Nanobody mutations against a DUF4873 domain-containing protein

The binder, a nanobody, covers several strands and neighbouring loops of a DUF4873 domain-containing protein from an Acidimicrobiia bacterium. All structures and binding outcomes here come from computation, not measurement.

Target: MSYQGYVRVIGEGGNILDVVEASLGAIDHPGHRWGGTMIVWSGGALDGKTMMVDLEVPGSFRAPALILPGPVSGKQRQVSVLGSGDSPFGS

Starting nanobody: QVQLQESGGGLVQPGGSLRLSCAASGLISSVNVTSWYRQAPGKERELVATTSGDGDYIQYADSVKGRFTISRDNAKNTVSLQMNSLKPEDTAVYYCNLLNIVGGIHQSYWGQGTQVTVSS

Co-folded model of the target and the binder:
Amino acid sequence: MSYQGYVRVIGEGGNILDVVEASLGAIDHPGHRWGGTMIVWSGGALDGKTMMVDLEVPGSFRAPALILPGPVSGKQRQVSVLGSGDSPFGS
Amino acid sequence: QVQLQESGGGLVQPGGSLRLSCAASGLISSVNVTSWYRQAPGKERELVATTSGDGDYIQYADSVKGRFTISRDNAKNTVSLQMNSLKPEDTAVYYCNLLNIVGGIHQSYWGQGTQVTVSS
């Protein structure tokens, strides 16, 4: 089960931090059953620290996720996504 | 590629303390999450505490908040769990888990476990 498309990234204060392209799927792990990657601007709101956010897949509920910054490629950074709870996209 | 070794388990009285250590060897990504899980007989494995490789994220199960502290030493590739005010319900095998993330690929590694027994 996977999702390819944009997501809204929601910060602790409920503010939309960014709208980014994501590649999400299932993970075989007891603590994180879904996750994947997002591609963000280097230096943007999502570039920097590992943090908890809510992700909103279009037409679905906001789901908590841990995001972890990864390698930079040019002006972009890959950010890893480790979801919590139920997957916000279909099987 | 990654091996984890837990240590520090044992038998203690209620109210006592133990410190668990998880030493990692092998190729560890800068993007990782290390967690302690526990499993009591007849129960499913449950999360106890977790920390990210950069140290920016820490989470505890409600049942251990205020009593347990997770910490890491990246120079030694070691994650520790300080367990204070131990209760009989903390009795379980404690497992270290490393979730290593390389290029979007999730690699999960488990240690062999260390027994913690809290009994009079």

Numbering is sequential along each chain, with no antibody scheme. Residues belong to the binder unless marked as the target's. Each variant is built on and compared with the parent, the best design so far.

1. H106F changes a CDR3 histidine that rests against target I27. Of the two, parent and variant, the better predicted binder is the variant. F106 keeps that contact and also reaches target G36 and L82, so a fully nonpolar ring probably suits this hydrophobic patch better. H106F is carried forward.

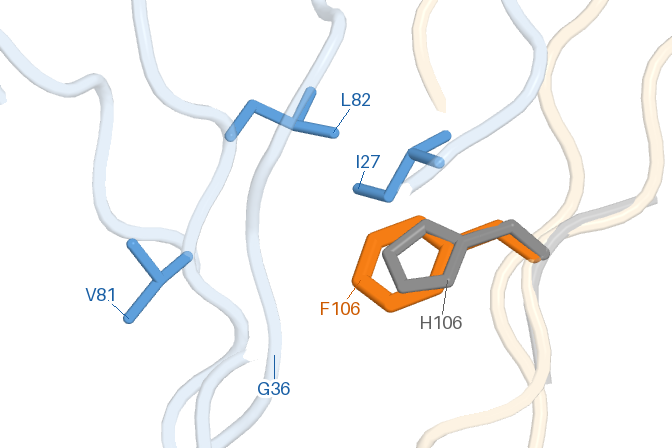
H106F near target I27, G36 and L82, with the old side chain gray, the new one orange and target residues blue. Throughout, dashed lines are the polar contacts of just the one model drawn; some don't hold up in repeat predictions, and the text doesn't count them.

2. G104A adds a methyl group in CDR3, where glycine grazes target T37 and Q78. No effect on affinity is expected. A104 only brushes target T37, and I101 loses contact with target S80. The methyl seems to bury too little to matter, and the parent stays.

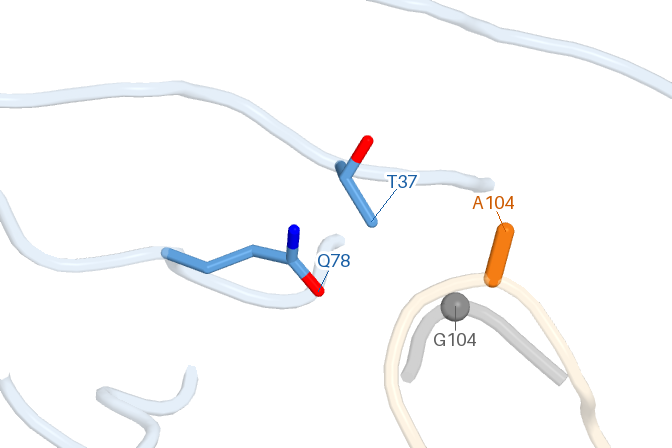
G104A near target T37 and Q78.

3. D56T/L99S replaces a CDR2 aspartate lying against target T50 and a CDR3 leucine contacting target H29 and L82. The computed outcome is strongly negative for binding. S99 hydrogen-bonds to target H29 but leaves L82, and T56 hardly reaches target T50. I101 and F106 also lose target L82 and G36, respectively. A hydrogen bond is probably poor compensation for leucine's nonpolar bulk, though D56T may contribute.

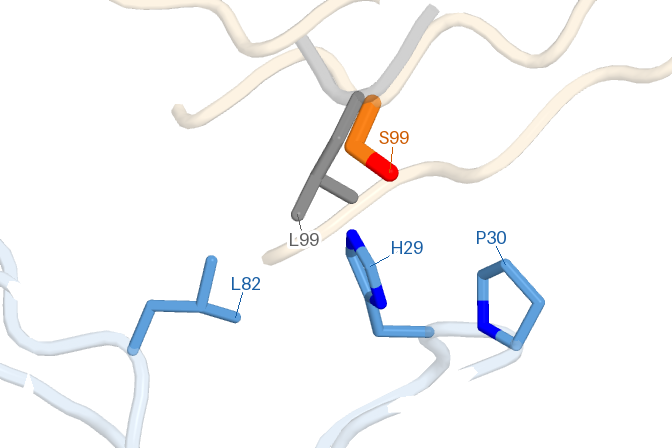
L99S near target H29 and L82.

4. V31F enlarges a CDR1 valine that sits against target L68. Predicted binding is reduced. The ring lies on target P69 and G70 instead, suggesting that it is too large for the spot valine fills beside the leucine.

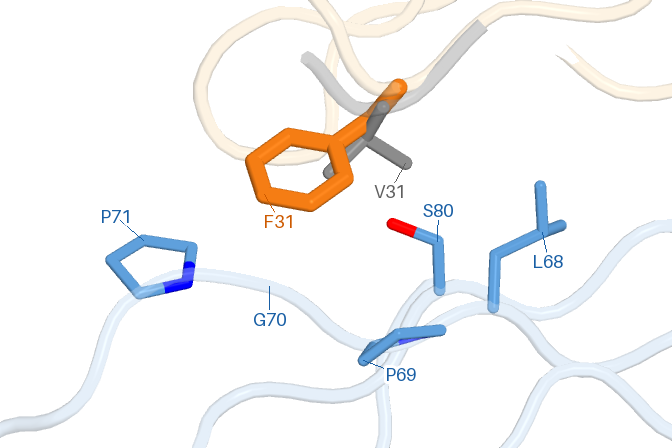
V31F near target L68, P69 and G70.

5. D56N/N97K alters the aspartate against target T50 and a CDR3 asparagine against target H29. The parent is the better predicted binder. N56 shifts to target K49, while K97 hydrogen-bonds to target H29 and reaches P30. S52 and D54 gain contacts with target T50, but I101 loses target L82. The contacts give no clear explanation, although the pair does make the binder more positive.

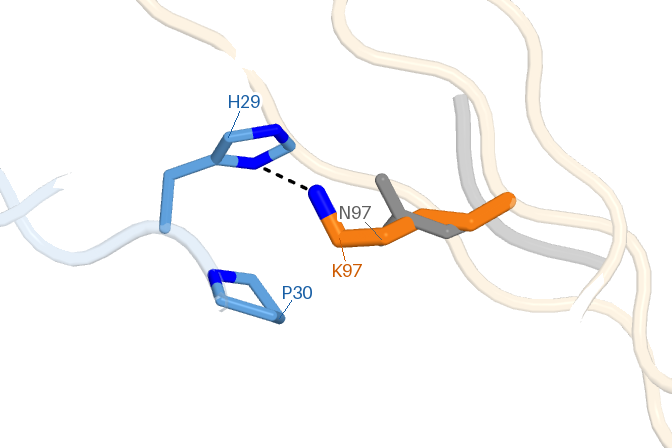
N97K near target H29 and P30.

6. V31A/L99F shrinks the valine on target L68 and enlarges the leucine on target H29 and L82. The expected effect on affinity is severely detrimental. A31 only skims target L68, P69 and G70, while V33 picks up target L68. F99 keeps target L82 but trades H29 for H32. Lost packing at 31 and a poorly fitting ring at 99 could both be responsible.

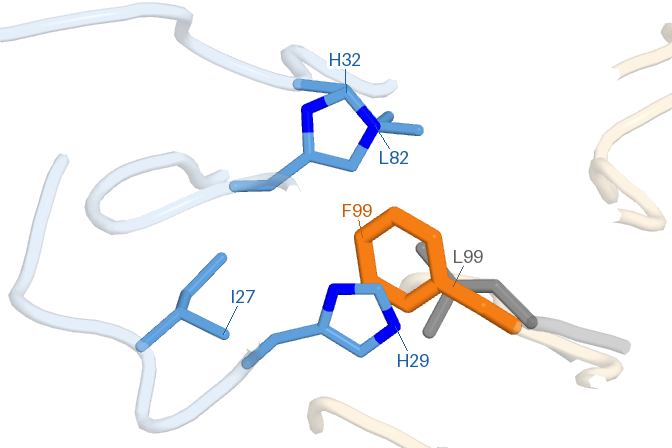
L99F near target H29, H32 and L82.

7. G53H adds a side chain at a CDR2 position with no consistent target contact. The computed outcome is flat for binding. H53 reaches target L68, but its gain may be offset by burying a polar ring or losing glycine's flexibility. The parent stays.

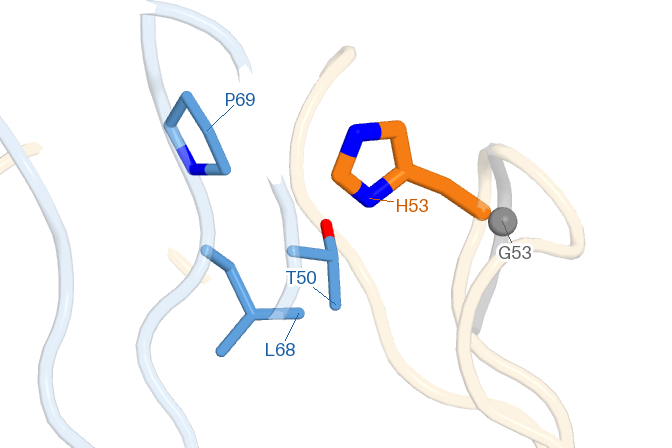
G53H near target L68.

8. L99F/S108G changes the leucine on target H29 and L82 and a CDR3 serine that grazes target D28 and H29. Predicted binding falls sharply. F99 keeps both contacts and adds target I27, while G108 makes no lasting contact. Since serine contributed little contact, suspicion again falls on the ring's shape, though glycine could also loosen the loop.

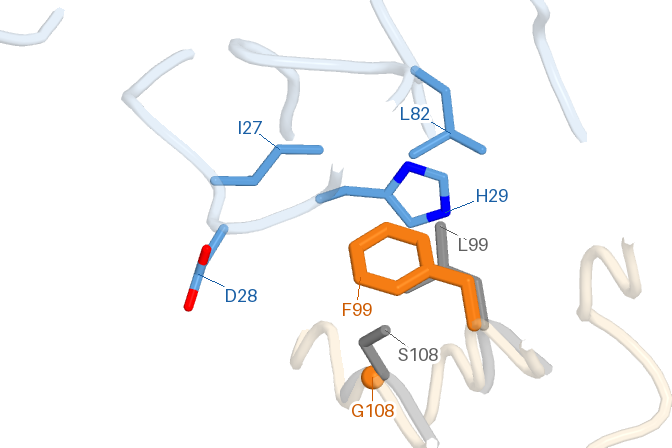
L99F/S108G near target I27, D28, H29 and L82.

9. Y57S/G104I replaces a CDR2 tyrosine lying on target M52 and L66 and the glycine near target T37 and Q78. The prediction favors the parent. S57 retains only target L66, and I104 settles against target T37. Uncovering the methionine plausibly costs more than isoleucine adds, but the two effects are not separated.

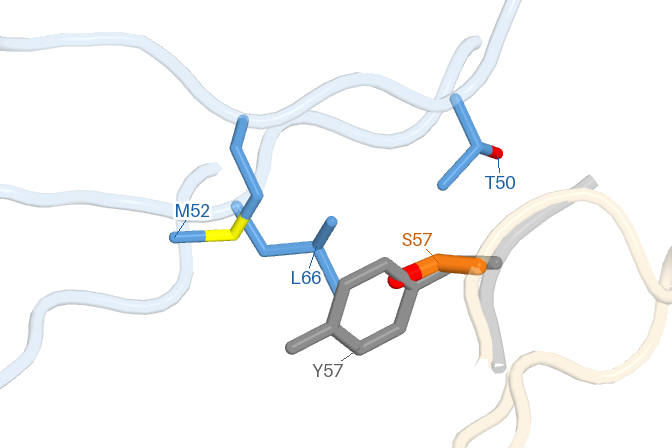
Y57S near target M52 and L66.

10. S52T/S108T adds a methyl to each of two serines: S52 in CDR2 grazes target T50 and L68, and S108 grazes target D28 and H29. The expected effect on affinity is beneficial. T52 now sits against target L68, and T108 hydrogen-bonds to the backbone of target D28, although I101 loses target L82. Threonine's branch may supply packing at one site and orient the hydroxyl at the other. Both mutations are carried forward, with the credit undivided.

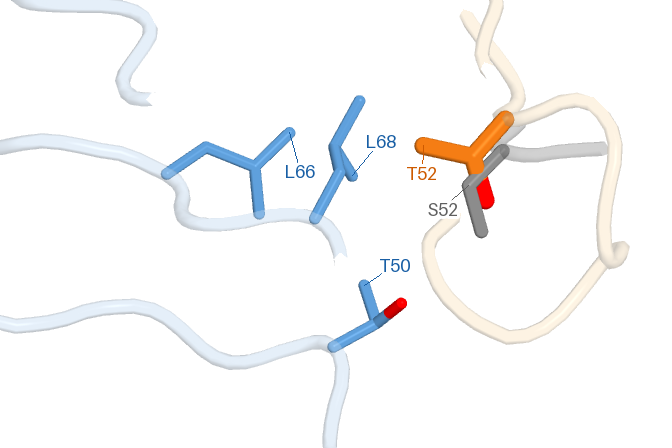
S52T near target T50 and L68.

11. Y57F/L99F removes the hydroxyl from the tyrosine on target M52 and L66 and enlarges the leucine on target H29 and L82. The computed outcome is heavily negative. F57 keeps its contacts, F99 adds target I27 and H32, and V33 reaches target L68. However, Y37 loses target P30, D56 loses target T50, and the T108 hydrogen bond disappears. The bulk at 99 may be displacing the surrounding interface.

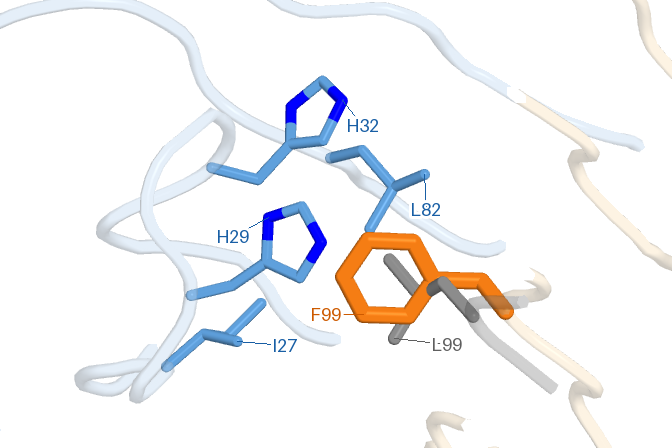
L99F near target I27, H29, H32 and L82.

12. L99Y/F106I changes the leucine on target H29 and L82 and the phenylalanine on target I27, G36 and L82. Predicted binding is greatly reduced. The variant cannot be placed reliably on the target, so its contacts are unknown. Altering both residues around target L82 may remove an anchor.

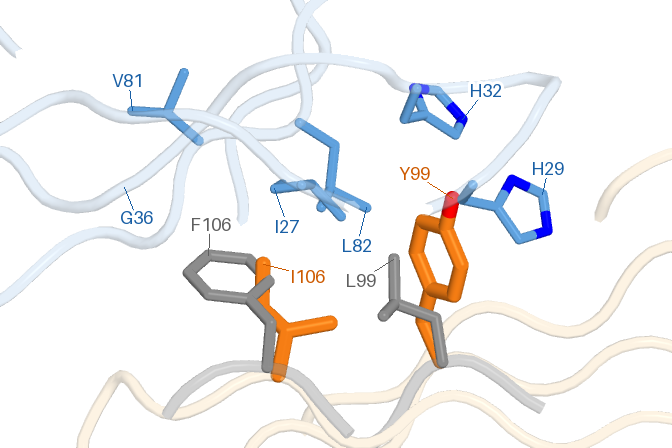
L99Y/F106I near target I27, H29, G36 and L82.

13. Y57F/T108H changes the tyrosine on target M52 and L66 and the threonine bonded to the backbone of target D28. The parent is predicted to bind better. F57 keeps its contacts, and H108 preserves the hydrogen bond while leaning on target D28 and H29. These contacts do not explain the decline.

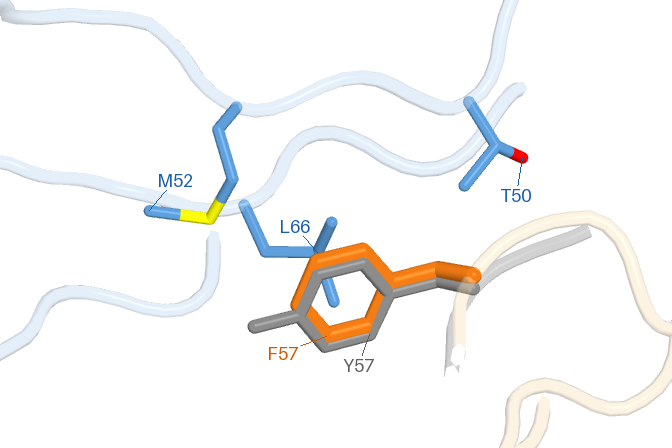
Y57F near target M52 and L66.

14. N97S/I101L alters two CDR3 residues, the asparagine hydrogen-bonded to target H29 and the isoleucine against target S80. The expected effect on affinity is detrimental. S97 keeps the bond, but L101 has little contact with target S80. F106 shifts from target G36 to S80, L99 gains target H32, and T108 moves against target D28. Isoleucine's branching may hold the loop in a better shape, though N97S could also matter.

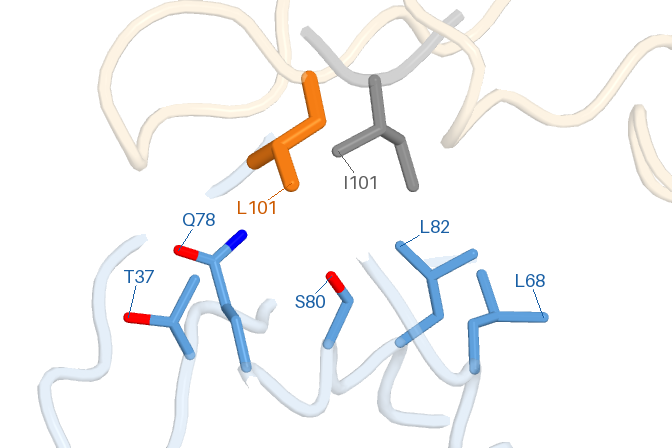
I101L near target S80 and L82.

15. Y57L/F106V swaps two aromatic residues for aliphatic ones: Y57 lies on target M52 and L66, and F106 on target I27, G36 and L82. The computed outcome is strongly negative. L57 keeps its contacts and adds target M51, whereas V106 holds only target I27. T52, L99 and I101 gain contacts, but Y37 loses target P30 and the T108 hydrogen bond breaks. Valine is probably too short to span the patch, though Y57L may share the cost.

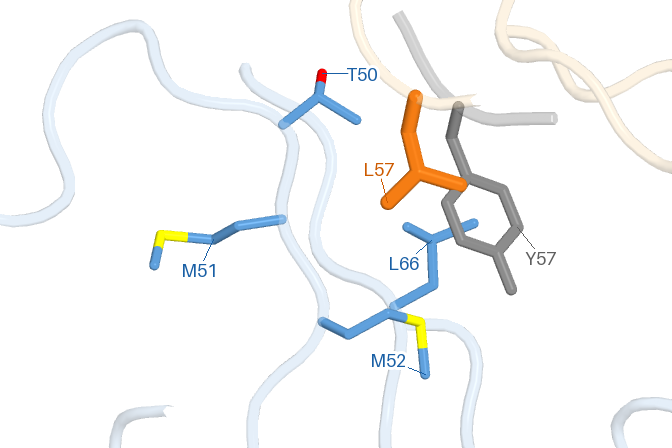
Y57L near target M51, M52 and L66.

16. V33L/G104A lengthens a CDR1 valine against target L82 and changes the glycine grazing target T37 and Q78. Predicted binding improves. L33 stays on target L82, A104 still makes only light contact, and the G103 backbone gains a hydrogen bond to target Q78. Because G104A alone was neutral on an earlier parent, the likelier source is leucine filling the space beside target L82 more fully. Both mutations are carried forward.

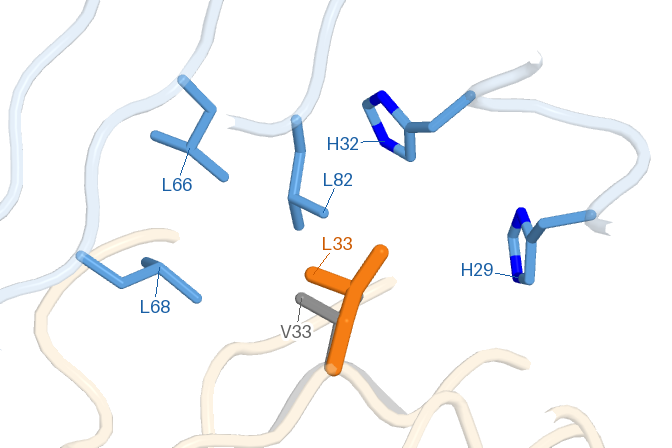
V33L near target L68 and L82.

17. T52M/T108S replaces the threonines that contact target L68 and the backbone of target D28. The parent is by far the better predicted binder. M52 still meets target L68, but S108 loses the hydrogen bond. D54 and D56 both lose target T50, and L33 loses target L82, despite a new bond from the G103 backbone to target S80. The long methionine may push CDR2 away, compounding the loss at 108.

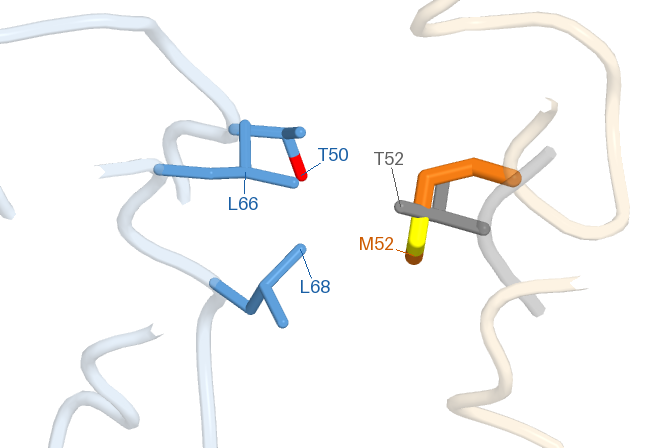
T52M near target T50 and L68.

The best design is variant 16, V33L/S52T/G104A/H106F/S108T relative to the start. It has a confidently modelled interface and is predicted to bind far better than the starting nanobody.

Final nanobody: QVQLQESGGGLVQPGGSLRLSCAASGLISSVNLTSWYRQAPGKERELVATTTGDGDYIQYADSVKGRFTISRDNAKNTVSLQMNSLKPEDTAVYYCNLLNIVGAIFQTYWGQGTQVTVSS

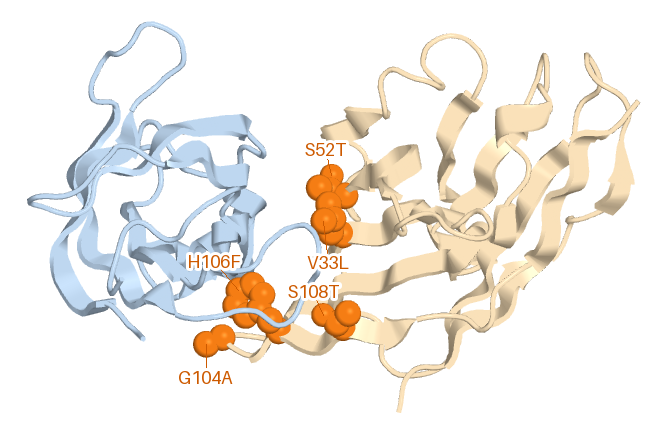
The final complex, with the target pale blue, the binder pale orange and side chains that differ from the start as orange spheres.

The predictions favor closely fitted nonpolar side chains around target L82: leucine at 33 and 99, isoleucine at 101, and phenylalanine at 106, which also covers target I27 and G36. Position 99 appears the least tolerant, since every variant with serine, phenylalanine or tyrosine there fares far worse, although each carries a second mutation. Target L68 is best met by compact, branched V31 and T52, and target M52 and L66 by Y57.

The favored polar contacts are D54 and D56 at target T50, N97 at target H29, T108 at the backbone of target D28, and the G103 backbone at target Q78. Framework Y37 and W110 cover target P30. Histidine at 53 and alanine at 104 are tolerated without predicted gain on their own. The predictions argue against rings at 31 and 99, a long side chain at 52, and smaller residues at 57 or 106. Extra contacts are a poor guide when they displace those already in place.